Acyl carrier protein is marked by one serine, in its Asp-Ser-Leu motif, which carries the phosphopantetheine arm that holds growing acyl chains. Our target is an acyl carrier protein from Actinomycetota, and the binder is an antibody Fv. All structures and binding effects described here are computed predictions, not measurements.

Target sequence: MATTEEIRAQLAELVNDVAGTPVEDVQLDKSFVDDLDVDSLAMVEIIVGCEEKFGVTIPDEESKNLKTVGDAVAYIEAHS

Starting design: VH: QVQLVQSGAEVKKPGASVKVSCKASGYTFGLNIIHWVRQAPGQGLEWVGWIPLDFGATFYAQKFRGRVTMTRDTSISTAYMELSRLRSDDTAVYYCARLARKQQETGIDYWGRGTLVTVSS VL: QAVLTQPPSVSGAPGQRVTISCTGSSSNIGAGKAVHWYQQLPGTAPKLLIYGNNKRPSGVPDRFSGSKSGTSASLAITGLQAEDEADYYCQSLDKSTDEDVFGGGTQLTVL

Binder residues are labelled HC (heavy chain) or LC (light chain), and unlabelled residues belong to the target. Numbering runs sequentially along each chain rather than following an antibody scheme.

## Variant 1: HC Gln104Ser/Glu105Asp

Both mutations fall in CDR-H3, and the old contacts are unknown because the starting design cannot be placed reliably on the target. Were the binder to take on this pair, predicted binding would improve, so both are kept. HC Ser104 hydrogen-bonds to Asp17, while HC Asp105 makes no lasting contact. The serine may explain the gain, but neither mutation is tested alone.

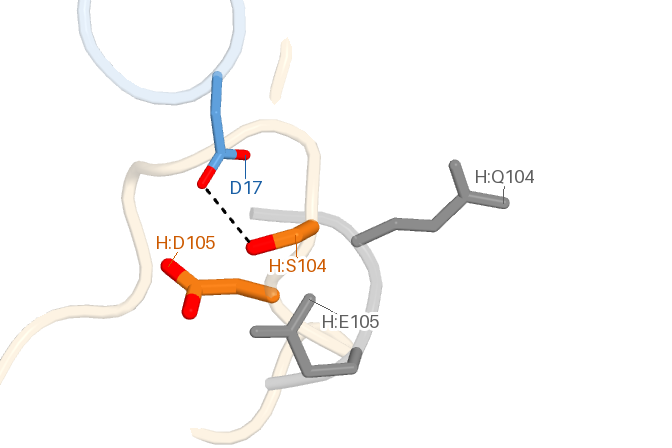
HC Gln104Ser/Glu105Asp near Asp17, with old side chains gray, new ones orange and target residues blue. In every panel, a dashed line is a polar contact in that particular model; the text goes by what most predictions agree on, which may be fewer bonds.

## Variant 2: HC Phe55Tyr

This mutation adds a hydroxyl to a CDR-H2 ring that has no consistent target contact. Evaluated computationally, it helps binding greatly and is carried forward. HC Tyr55 lies against Val44, Ile47, Val48 and Asp60 and hydrogen-bonds to the backbone of Ile58 and Asp60. The hydroxyl probably anchors the ring over this hydrophobic patch. Elsewhere, HC Arg101 gains a salt bridge with Glu45, while HC Lys102 and HC Gln103 release Asp17.

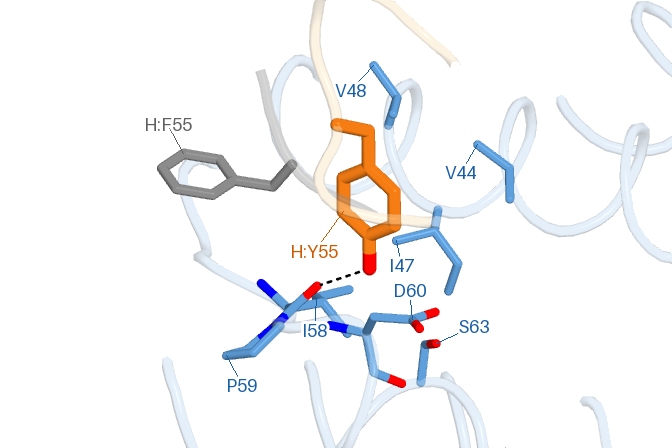
HC Phe55Tyr among Val44, Ile47, Val48, Ile58 and Asp60.

## Variant 3: LC Leu93Phe

LC Leu93, in CDR-L3, rests against Asp39. The phenylalanine substitution sharply reduces predicted affinity relative to the best design so far and is dropped. No reliable pose emerges, so contacts cannot explain the loss, though a bulkier ring may fit poorly here.

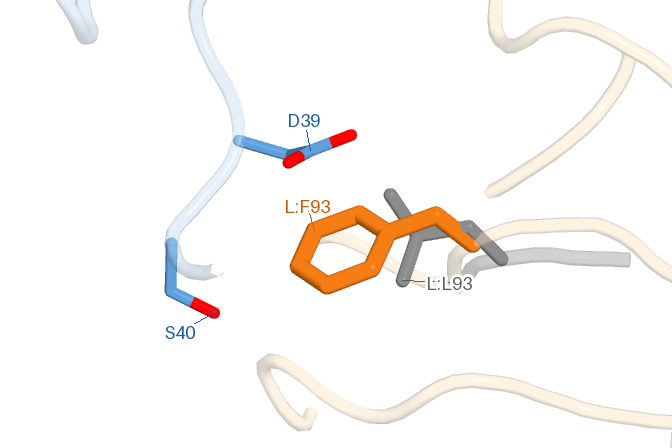
LC Leu93Phe beside Asp39 and Ser40.

## Variant 4: HC Thr106Ser

HC Thr106 sits in CDR-H3 without a steady partner on the target. Here serine lowers modelled binding greatly. It finds no partner either, but HC Tyr55 loses Val44, Ile47 and its bond to the Asp60 backbone, bonding to Glu51 instead, and CDR-H3 regains contacts with Asp17. The threonine may support the pose indirectly by shaping its loop.

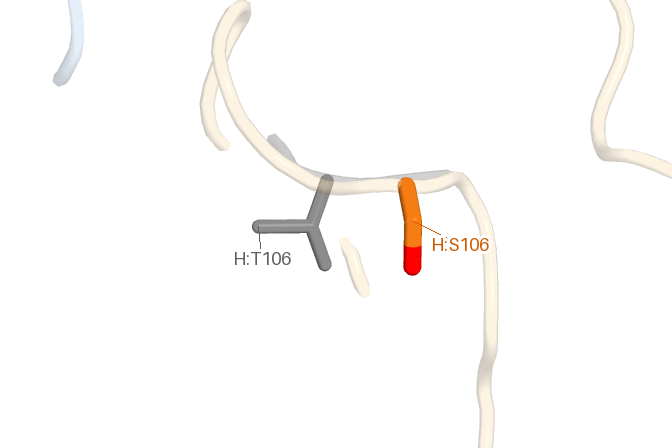
HC Thr106Ser, with the old binder superimposed on the new pose and no target residue near enough to draw.

## Variant 5: HC Pro52Ile

HC Pro52, in CDR-H2, only grazes Val44. With isoleucine in its place, the expected result would be a large loss of binding. The binder can no longer be placed with confidence. Perhaps proline's constrained backbone organizes the loop that carries HC Tyr55.

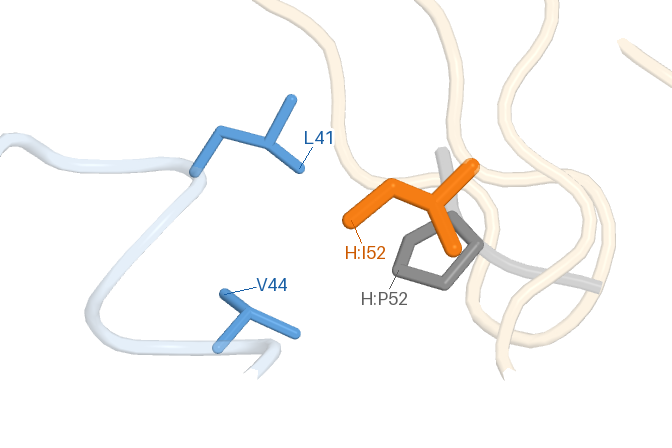
HC Pro52Ile near Leu41 and Val44.

## Variant 6: HC Pro52Ile/LC Leu93Phe

This variant replaces both the proline near Val44 and the leucine on Asp39. When binding is computed, the pair hurts it badly. HC Ile52 contacts Leu41 and Val44, and LC Phe93 meets Asp39. However, HC Trp50 loses Val44, and HC Tyr55 loses Ile47 and its bond to Ile58. The new packing seems to displace more useful contacts.

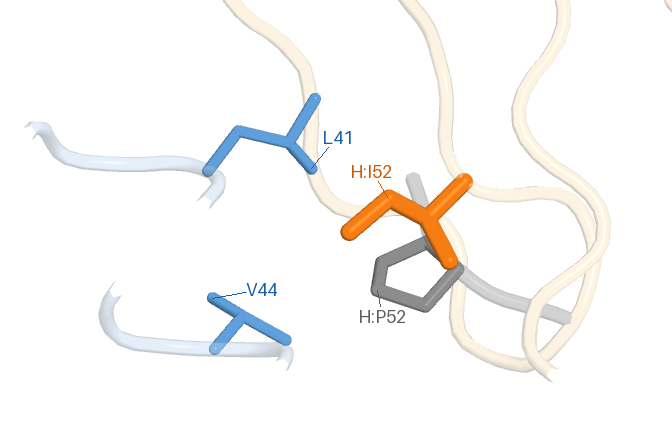
HC Pro52Ile, one mutation of the pair, with Leu41 and Val44.

## Variant 7: HC Gln103Gly

HC Gln103, in CDR-H3, has no persistent contact with the target. The glycine substitution greatly reduces predicted affinity. There is no dependable pose to inspect, but glycine's flexibility could loosen the loop.

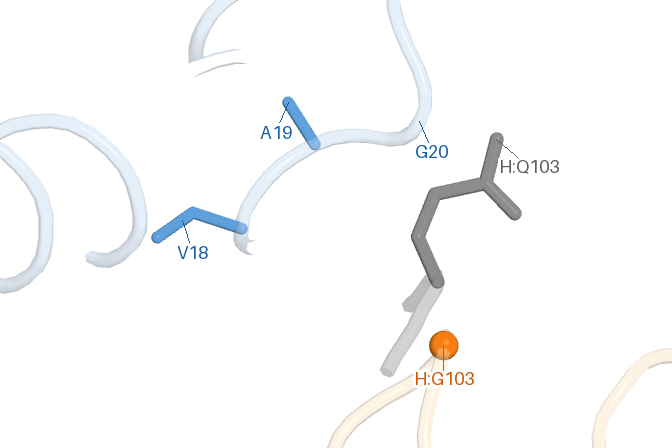
HC Gln103Gly overlaid on the earlier design's pose, near Val18, Ala19 and Gly20.

## Variant 8: HC Leu31Arg

HC Leu31, in CDR-H1, leans on Glu45. Here arginine keeps predicted binding about steady, and the leucine stays. HC Arg31 forms a salt bridge with Glu45, but HC Asp54 now approaches Glu52. Repulsion between those two acids may cancel the benefit.

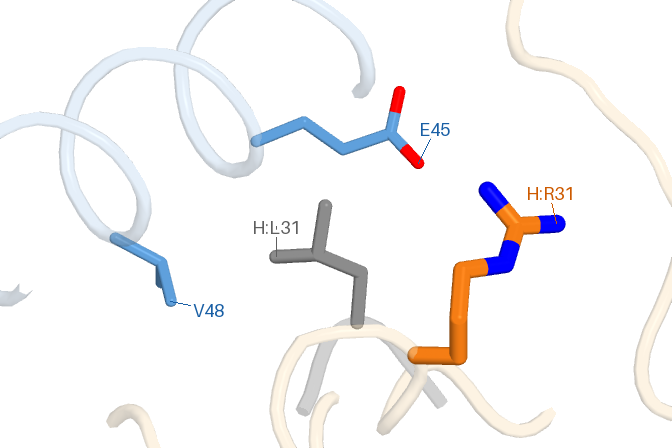
HC Leu31Arg beside Glu45 and Val48.

## Variant 9: HC Leu99Asn/LC Leu93Phe

HC Leu99, in CDR-H3, makes no regular target contact, whereas LC Leu93 touches Asp39. Were the binder to take on both mutations, modelled binding would fall. HC Asn99 stays unengaged, LC Phe93 still meets Asp39, and LC Asp98 loses its packing against Ser40. The ring may disturb CDR-L3, although the asparagine could also contribute.

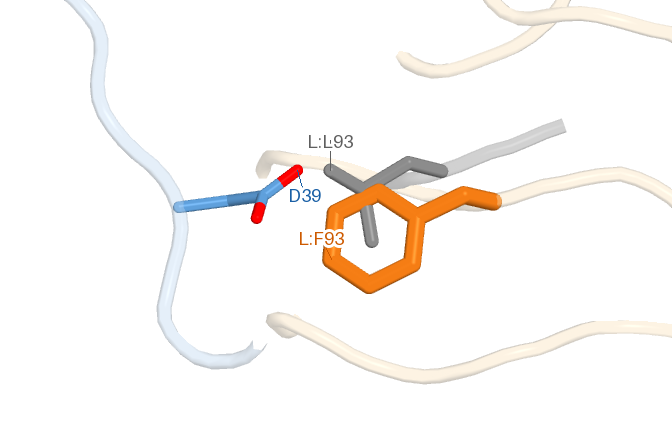
LC Leu93Phe, one mutation of the pair, with Asp39.

## Variant 10: HC Ala57Tyr

HC Ala57, in CDR-H2, brushes Val44 and Asp60. Binding is modelled for tyrosine, which hurts it severely. The ring does settle against Val44, so the contacts leave the loss unexplained. Space this close to HC Tyr55 may simply favor a small residue.

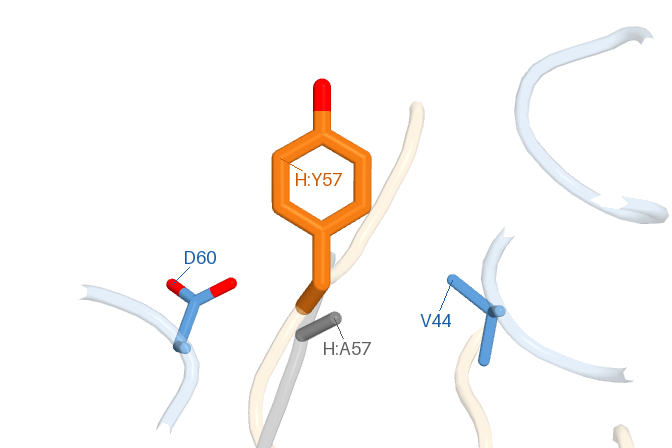
HC Ala57Tyr near Val44 and Asp60.

## Variant 11: HC Asn32Leu

HC Asn32, in CDR-H1, has no stable contact with the target. The leucine substitution enhances predicted affinity and joins the best design so far. HC Leu32 has no such contact either, so the interface offers no explanation. Better packing within the antibody is one possibility.

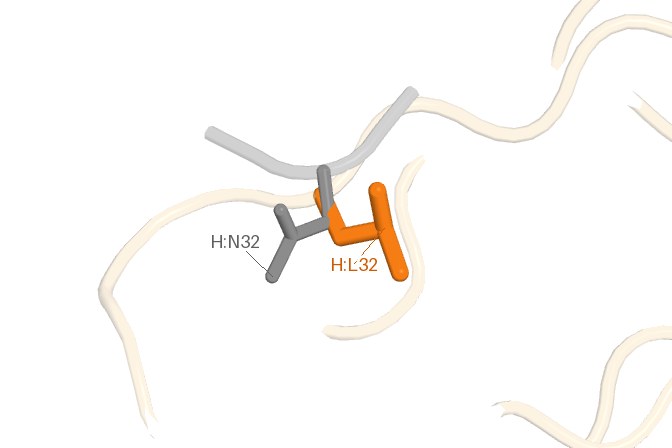
HC Asn32Leu, with no target residue close enough to show.

## Variant 12: LC Lys95His

LC Lys95, in CDR-L3, forms a salt bridge with Asp37. Here histidine leaves computed binding essentially unchanged, and the lysine is retained. LC His95 hydrogen-bonds to the same aspartate, suggesting that a polar partner can serve without a full positive charge.

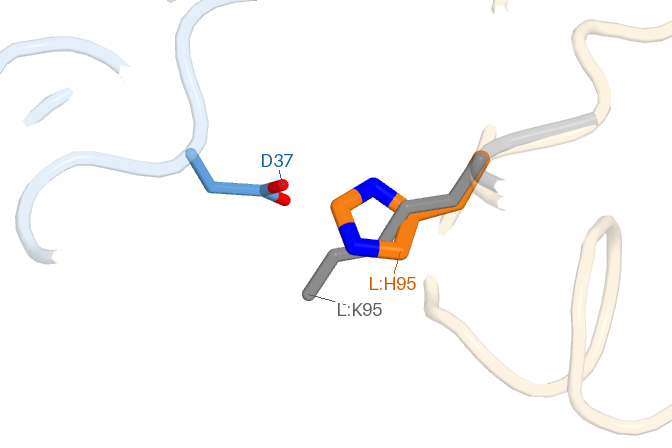
LC Lys95His beside Asp37.

## Variant 13: HC Lys102His

HC Lys102, in CDR-H3, forms a salt bridge with Asp39. Were histidine to replace it, the prediction would be a large loss of binding. HC His102 only skims Val18, Asp39, Ala42 and Glu45. HC Tyr55 also loses Val44 and its Asp60 backbone bond, and HC Phe59 leaves Ser40. This position appears to need lysine's reach, its charge, or both.

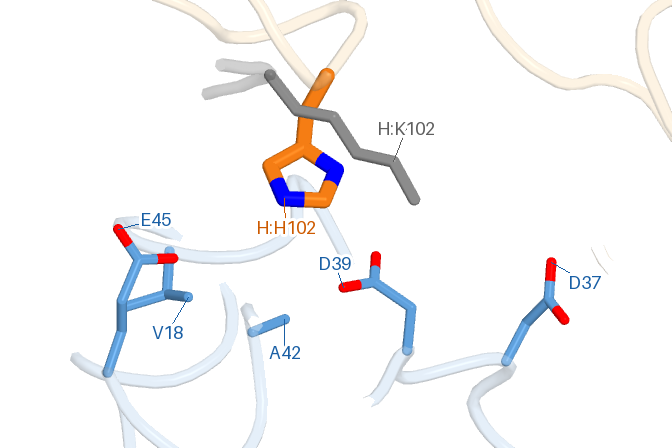
HC Lys102His among Val18, Asp37, Asp39, Ala42 and Glu45.

## Variant 14: HC Tyr55Phe/Gln103Arg

HC Tyr55 holds the hydrophobic patch and the nearby backbone, while HC Gln103 now lightly touches Gly20. Evaluated together, these mutations hurt predicted binding greatly. HC Phe55 keeps only Val48, and HC Arg103 finds no steady partner. Variant 2 points to the missing hydroxyl as a likely cause, but the arginine's share is unknown.

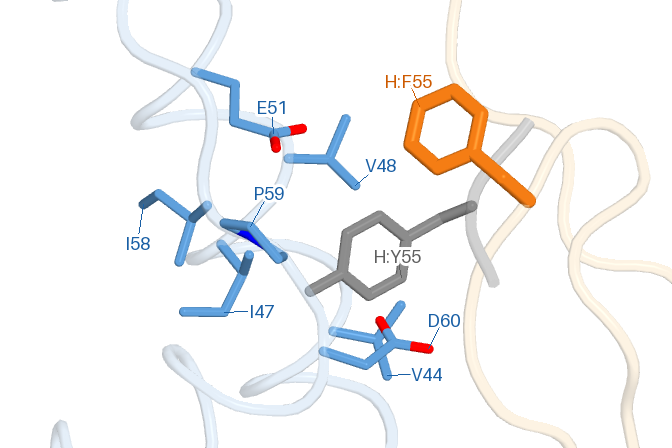
HC Tyr55Phe, one mutation of the pair, with Val44, Ile47, Val48, Ile58 and Asp60.

## Variant 15: HC Pro52Val/Ser104Gln

HC Pro52 grazes Val44, and HC Ser104 by now only brushes Asp17 and Val18. The double substitution strongly reduces expected affinity. HC Val52 scarcely reaches Leu41 and Val44, and HC Gln104 makes no lasting contact. HC Trp50 loses Val44, and HC Tyr55 loses both Val44 and Ile47. Either mutation could be shifting the loops.

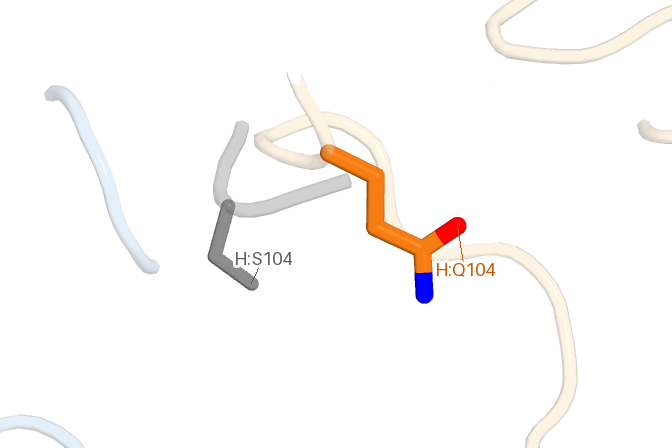
HC Ser104Gln, with the old binder superimposed on the new pose and no target residue in drawing range.

## Variant 16: HC Gln103Glu

This mutation turns the amide near Gly20 into an acid of similar size. Here predicted binding drops steeply. HC Glu103 just reaches Ala19, while HC Tyr55 loses its packing with Val44, Ile47 and Asp60. An added negative charge may sit badly against this acidic target, unsettling a loop that also seems sensitive to glycine.

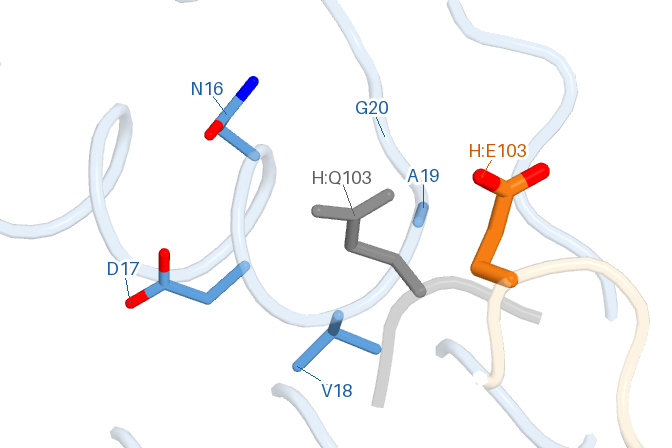
HC Gln103Glu near Asn16, Asp17, Val18, Ala19 and Gly20.

## Variant 17: HC Tyr55Gly

Glycine removes the side chain that covers Val44, Ile47 and Val48 and bonds to Ile58 and Asp60. Were the binder to adopt it, a large loss of binding would be expected. HC Gly55 holds none of these contacts, which supports reading the tyrosine as an anchor.

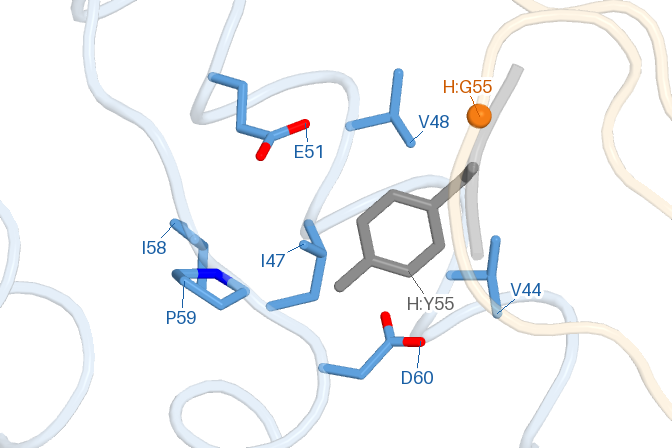
HC Tyr55Gly with Val44, Ile47, Val48, Ile58 and Asp60.

## Variant 18: HC Ile33Thr

HC Ile33, in CDR-H1, sits against Leu41. Binding is computed for threonine, which hurts it greatly. HC Thr33 keeps Leu41 and adds a hydrogen bond to Glu45, and HC Phe29 reaches Glu52. Yet HC Tyr55 loses Val44, Ile47 and its bond to Ile58, which apparently outweighs the new contacts.

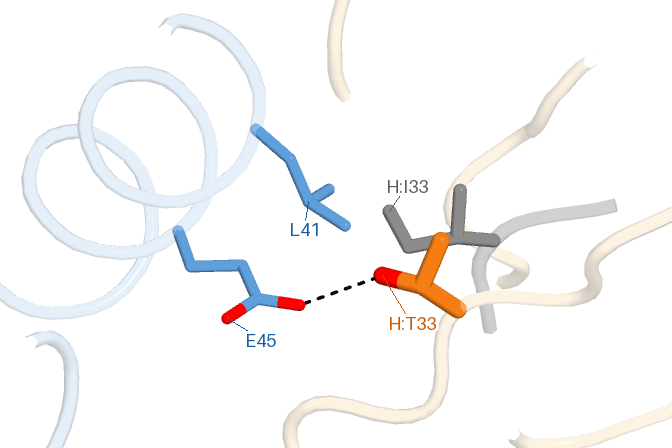
HC Ile33Thr beside Leu41 and Glu45.

## The resulting design

The best design overall is variant 11, which carries HC Asn32Leu/Phe55Tyr/Gln104Ser/Glu105Asp. It is predicted to bind far better than the start, with a confidently modelled interface.

Final design: VH: QVQLVQSGAEVKKPGASVKVSCKASGYTFGLLIIHWVRQAPGQGLEWVGWIPLDYGATFYAQKFRGRVTMTRDTSISTAYMELSRLRSDDTAVYYCARLARKQSDTGIDYWGRGTLVTVSS VL: QAVLTQPPSVSGAPGQRVTISCTGSSSNIGAGKAVHWYQQLPGTAPKLLIYGNNKRPSGVPDRFSGSKSGTSASLAITGLQAEDEADYYCQSLDKSTDEDVFGGGTQLTVL

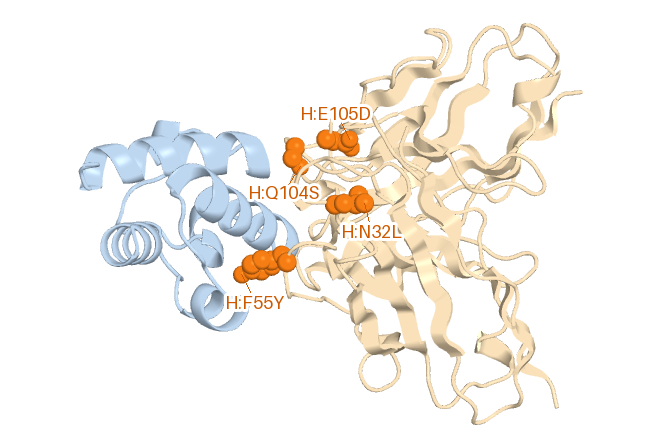
The whole final complex, with the target pale blue, the binder pale orange and side chains that differ from the start as orange spheres.

## What this target wants

Above all, the predictions favor tyrosine at HC 55, with its ring on Val44, Ile47 and Val48 and hydrogen bonds to the backbone of Ile58 and Asp60. Hydrophobic side chains cover more of the same helix: HC Leu31 on Glu45 and Val48, HC Ile33 on Leu41, HC Trp50 on Ser40, Leu41 and Val44, and HC Phe59 on Ser40. HC Arg101 also rests on Leu41, and arginine is tolerated at HC 31.

At the acidic loop, they favor lysine at HC 102 for Asp39. LC Lys33 and LC Lys95 pair with Asp37, though histidine does about as well at LC 95. LC Leu93 lies against Asp39, and LC Asp98 hydrogen-bonds to Ser40.

Residues with little direct contact matter too: the models prefer HC Leu32, HC Pro52, HC Ala57, HC Gln103, HC Thr106 and the pair of HC Ser104 and HC Asp105. They disfavor the aromatic rings tried at HC 57 and LC 93, glycine or glutamate at HC 103, and new contacts that come at the cost of pulling HC Tyr55 off its patch.